# A nanobody against a HicB family protein

Target, a HicB family protein from Lichenibacterium minor (possibly one domain of it): MKPYIGIVHHDAGSAYGVTFPDASGCFSASDTIDDVFVTAEEALGLWLETAAAEMSAIPQPRDLSVLRCDAHWVESFADAAFVIAVPSPARAFHVAA

Starting nanobody, numbered sequentially along the chain: QVQLVESGGGLVQAGGSLRLSCAVSGRTDSIGAVGWFRQAPGKEREFVATIIWSGNIPLYADSVKGRFTISRDTAKNMVFLQMNSLKIEDTALYYCAVILDRGGVIVVYPKFVDYWGQGTQVTVSS

The site spanned a target strand containing F27 and a helix bearing E42, A43, L46, W47, T50 and E54. The binder's CDR3 ran along the strand, with G104, I106 and V108 forming backbone hydrogen bonds to target A29, F27 and G25, respectively. Binder V105, V107, Y109 and F112 rested on the helix, while I52 and I57 of CDR2 covered target F27.

All structures and outcomes here were computed by a predictive model, and real binding may differ. Each round was built on and compared with the baseline, the best design up to that point.

## Round 1: I57L, V105P, V108I

Combining I57L in CDR2 with V105P and V108I in CDR3 came out far behind in the prediction. The model could not place the binder reliably. Proline at 105, which faced target E42 and A43, may have distorted the strand pairing, but its effect was not isolated.

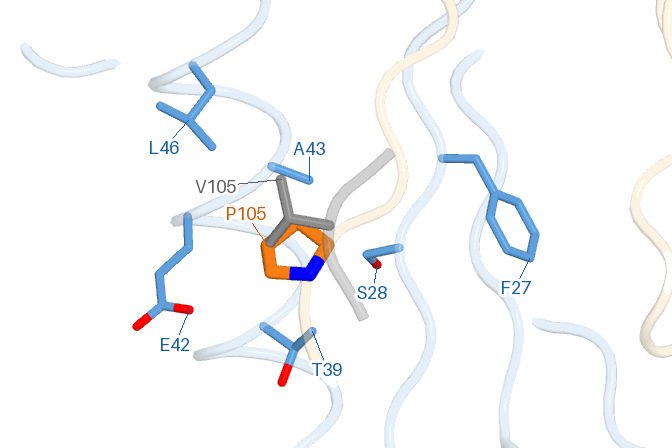
V105P near target F27, E42, A43 and L46, with the old side chain gray, the new one orange and target residues blue. Throughout, dashed lines are the polar contacts of just the one model drawn; some don't hold up in repeat predictions, and the text doesn't count them.

## Round 2: S54N, G55I, I99V

S54N and G55I in CDR2, with I99V in CDR3, were predicted to improve binding and entered the baseline. Glycine 55 had made no lasting contact, whereas isoleucine lay against target A15, G17 and A29. Position 54 only grazed the target, and 99 stayed clear. Binder T50 and V108 gained contact with target F27, while I57 lost it and V107 left target W47. Covering small residues with a hydrophobic side chain plausibly helped, although credit belonged to the set.

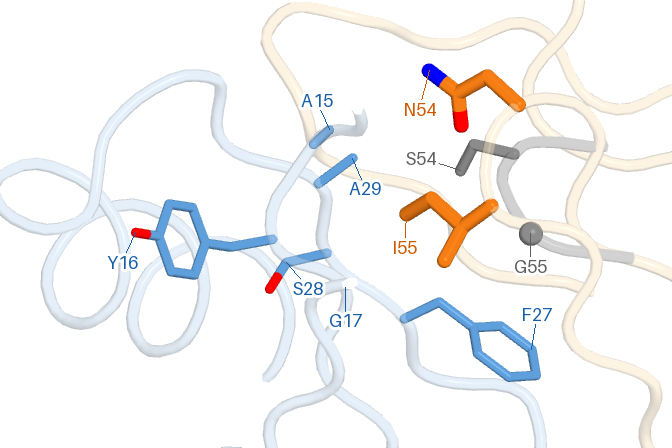
G55I and S54N beside target A15, G17, F27 and A29.

## Round 3: I52V, G104Y, V108I

The prediction put I52V, G104Y and V108I behind the baseline. V52 still touched target F27, but I108 lost that contact and the backbone bond to G25. Y104 leaned on target E42, A43 and L46, and the pose shifted: binder G103 took over the bond to A29, and V105 bonded to F27. This suggested that the strand pairing had slipped.

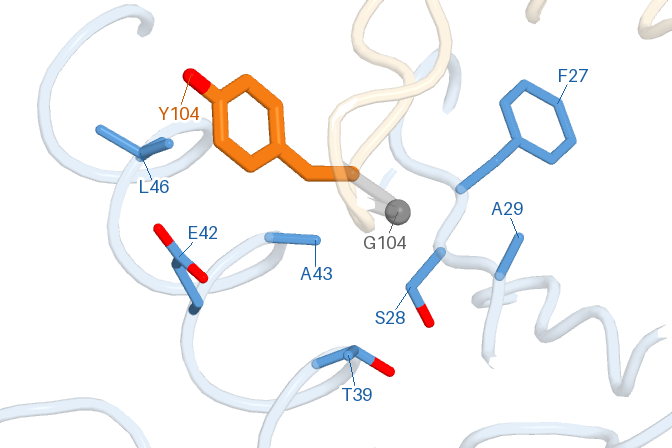
G104Y among target A29, E42, A43 and L46.

## Round 4: P58T

P58T in CDR2 was predicted to be advantageous and was carried forward. Neither residue made steady contact with the target, but neighbouring I57 regained target F27. Removing the rigid proline may have let the loop settle more closely.

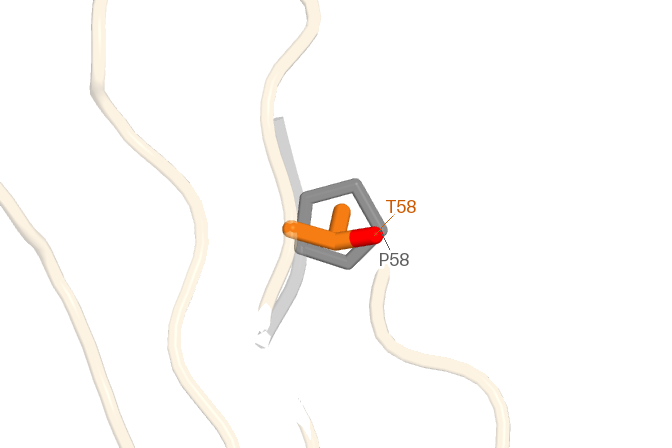
P58T, with no target residue close enough to be drawn.

## Round 5: I55Q, L59F, G104K

Together, I55Q, L59F and G104K were predicted to impair binding severely. Polar Q55 merely brushed the patch that isoleucine had covered. F59 kept target F27 but traded W73 for G25, and K104 lay on E42 and A43 instead of bonding to A29. The pose moved again, and framework K65 lost its hydrogen bond to the target H72 backbone.

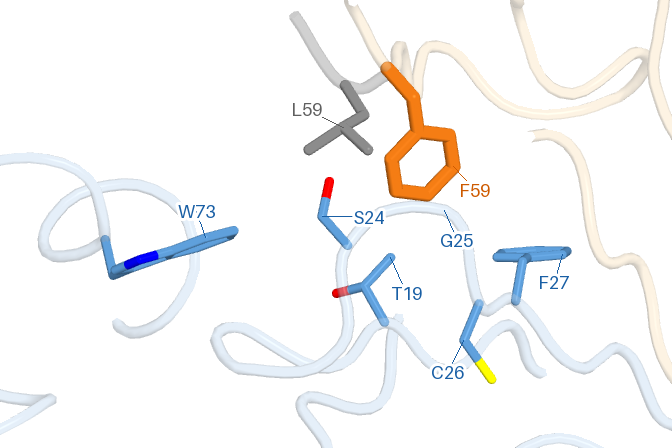
L59F near target G25, F27 and W73.

## Round 6: V107L, V108I, Y109H

The CDR3 mutations V107L, V108I and Y109H came out behind in the prediction. L107 reached beyond target L46 to C26 and W47. I108 kept its backbone bond but left target F27, and H109 kept the hydrogen bond to E54 without tyrosine's packing against target T50 and E54. Binder T50 and L59 also lost contacts, so the longer reach at 107 apparently did not compensate.

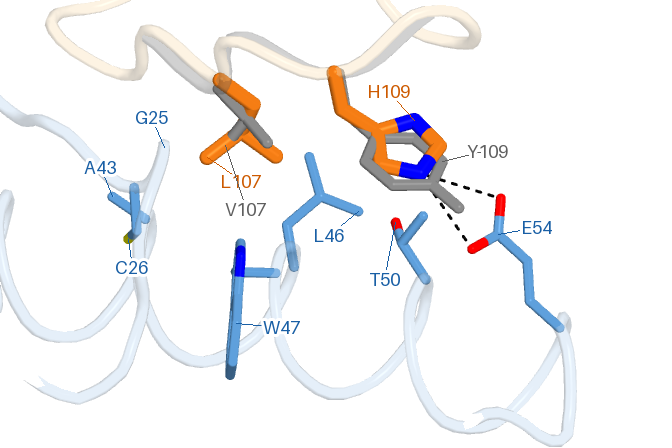
V107L and Y109H beside target C26, L46, W47, T50 and E54.

## Round 7: V108S

V108S alone was predicted to be highly damaging. Valine had bonded to the target G25 backbone and touched F27, whereas the serine variant had no dependable pose. Serine is smaller, polar and less inclined to form a strand, so both interactions may have suffered.

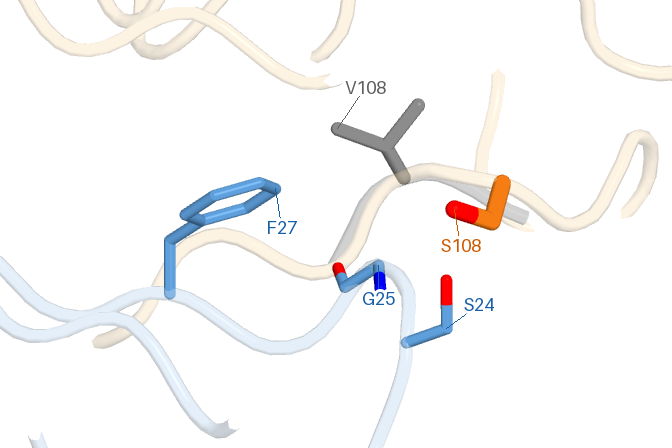
V108S laid onto the baseline pose, near target S24, G25 and F27.

## Round 8: I57V

Shortening a CDR2 side chain with I57V was predicted to impair binding. Valine kept target H9 and F27 but exchanged G17 for T19. Binder I55 also lost target A29, and Y109 lost its hydrogen bond to E54. Isoleucine's extra carbon seemed to help seat the binder.

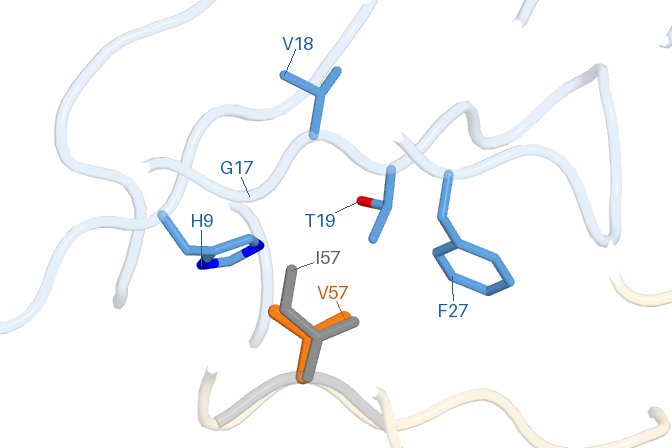
I57V against target H9, G17, T19 and F27.

## Round 9: N56L, G103V, V105P

With N56L, G103V and V105P, the design fell far behind in the prediction. N56 and G103 had only skimmed target D11 and T39, while V105 had rested on E42 and A43. As in round 1, no reliable pose emerged, which cast suspicion on the shared proline without proving it responsible.

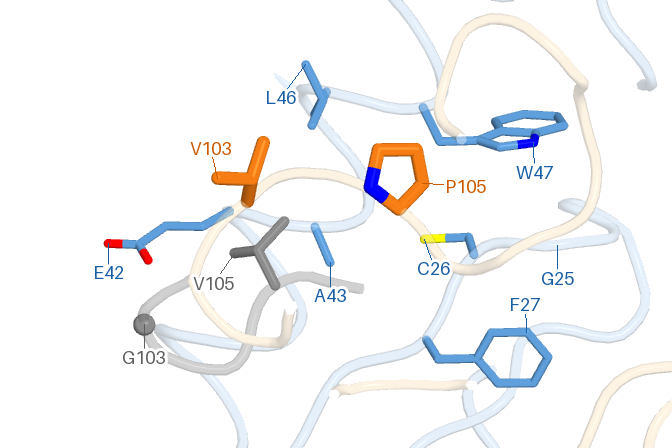
V105P and G103V laid onto the baseline pose, near target F27, E42, A43 and L46.

## Round 10: V108L

V108L was predicted to impair binding sharply. Leucine preserved both the bond to target G25 and the contact with F27, so local contacts did not explain the loss. Elsewhere, binder I55 left target A29, I57 left F27, and Y109 lost its bond to E54. Together with the serine result, this suggested that 108 needed valine's size and shape as well as its hydrophobicity.

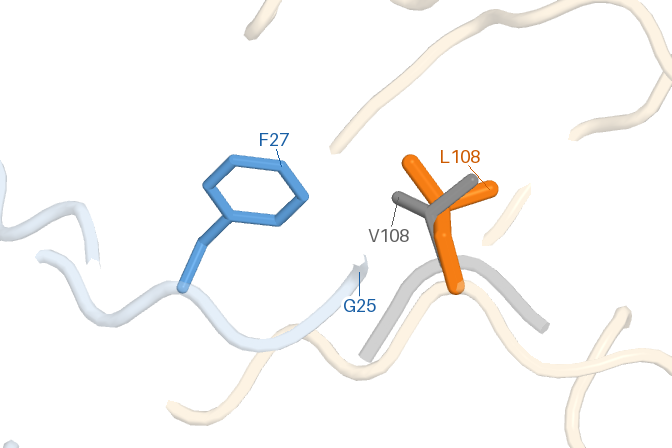
V108L beside target G25 and F27.

## Round 11: L59F, I106E, Y109L

The combination of L59F, I106E and Y109L was predicted to be very damaging. F59 added target T19 to its contacts. E106 retained the backbone bond but placed a charge against nonpolar F27. L109 lay on target W47, T50 and A51, unable to hydrogen-bond to E54 as tyrosine had, and binder K111 lost its salt bridge to that glutamate. Either polar mismatch could have contributed.

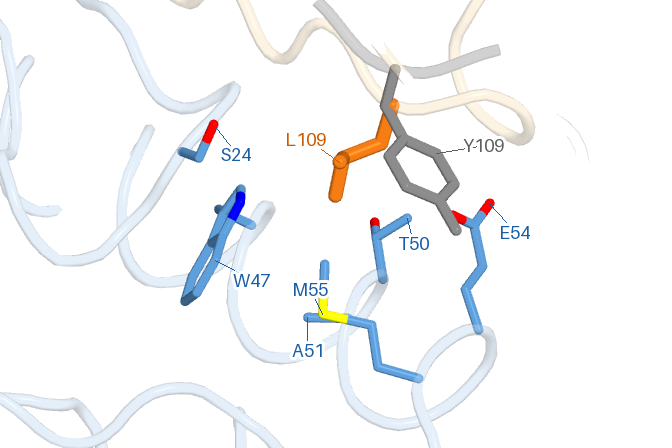
Y109L near target W47, T50, A51 and E54.

## Round 12: I52L

I52L in CDR2 came out ahead in the prediction and joined the baseline. Both side chains touched target F27, and the only new contact was framework K65 against target H72. Leucine's branching may have suited the ring better, though the contacts left that unsettled.

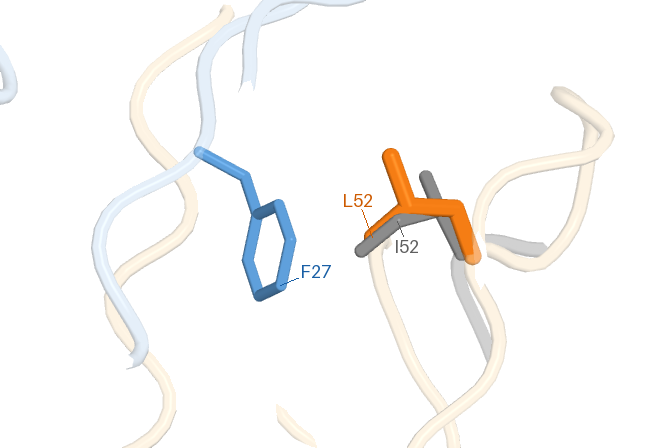
I52L against target F27.

## Round 13: D101N

D101N in CDR3 was predicted to be tolerated, with no clear change, and was not kept. Both residues only grazed target A29, so the charge at this peripheral position appeared unimportant.

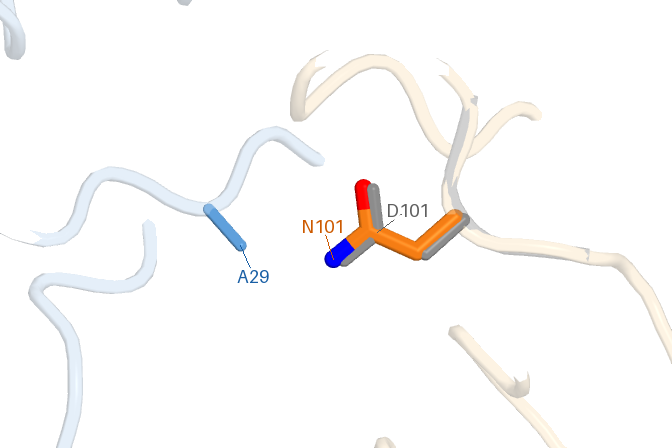
D101N near target A29.

## Round 14: I106D

A large loss of binding was predicted for I106D. Isoleucine had met target F27 through both backbone and side chain, and with aspartate the model found no convincing pose. A short, charged residue that disfavors strands was probably ill suited to this hydrophobic spot.

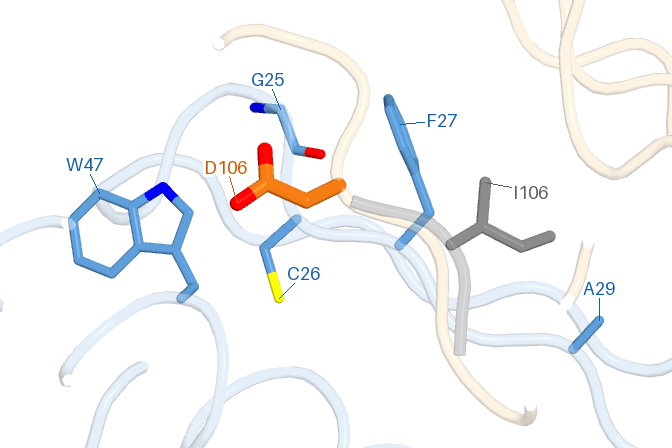
I106D laid onto the baseline pose, near target G25, F27 and A29.

## Round 15: L52Y, I106V, Y109F

L52Y, I106V and Y109F finished far behind in the prediction. Y52 and V106 maintained the contacts with target F27, but binder I55 lost A15 and A29. F109, lacking the hydroxyl, lay on target W47, T50, A51 and M55 and no longer bonded to E54. Binder K111 again lost its salt bridge, hinting that tyrosine helped organize this end of the interface.

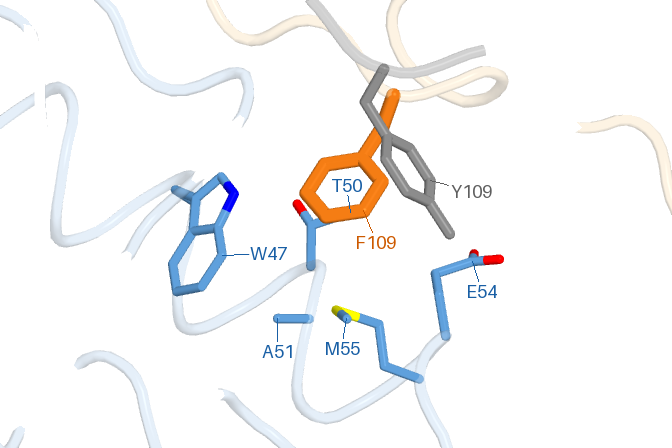
Y109F among target W47, T50, A51, E54 and M55.

## Round 16: L52F, I55Y, G104A

L52F, I55Y and G104A were predicted to impair binding greatly. F52 stayed on target F27, while Y55 touched G17 and F27 but gave up A15 and A29. A104 met target A43, and the backbone bonds slipped as in round 3. Every variant with a side chain at 104 had shifted its pose, suggesting little room there, though other mutations were always present.

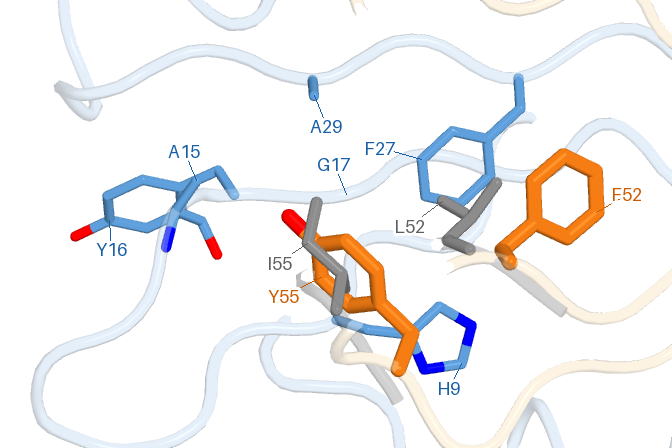
I55Y and L52F near target A15, G17, F27 and A29.

## The final design

The best design came from round 12 and carried I52L, S54N, G55I, P58T and I99V. It finished far ahead of the start in the prediction, with a confidently modelled interface.

Final sequence: QVQLVESGGGLVQAGGSLRLSCAVSGRTDSIGAVGWFRQAPGKEREFVATILWNINITLYADSVKGRFTISRDTAKNMVFLQMNSLKIEDTALYYCAVVLDRGGVIVVYPKFVDYWGQGTQVTVSS

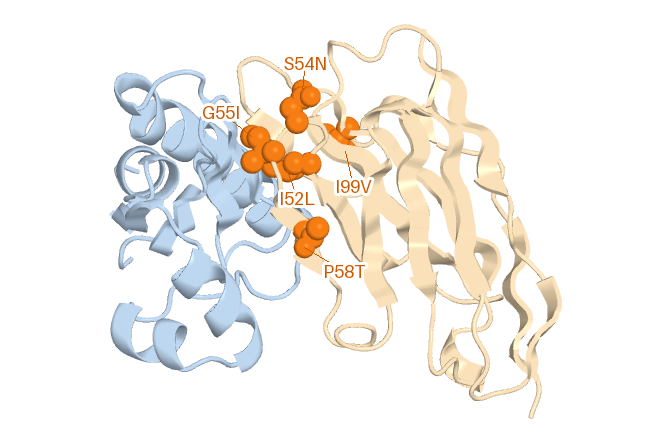
The final complex, with the target pale blue, the binder pale orange and the side chains that differ from the start as orange spheres.

## What the target wanted

The predictions favored a CDR3 paired with the target strand through the backbones of G104, I106 and V108, with V105, V107 and F112 on the helix. Target F27 was the hub, surrounded by binder T50, L52, I57, L59, I106 and V108. Single mutations supported leucine at 52, isoleucine at 57 and 106, valine at 108, and threonine over proline at 58.

Combined mutations pointed less firmly to isoleucine at 55 over target A15, G17 and A29, and to tyrosine at 109, which joined binder K111 in holding target E54. Framework K65 added a hydrogen bond at target H72.

The predictions disfavored an acidic residue at 106, serine or leucine at 108, and valine at 57. Proline at 105, any side chain at 104, and aromatic residues at 52, 55 or 59 also looked best avoided, although they appeared only in combinations.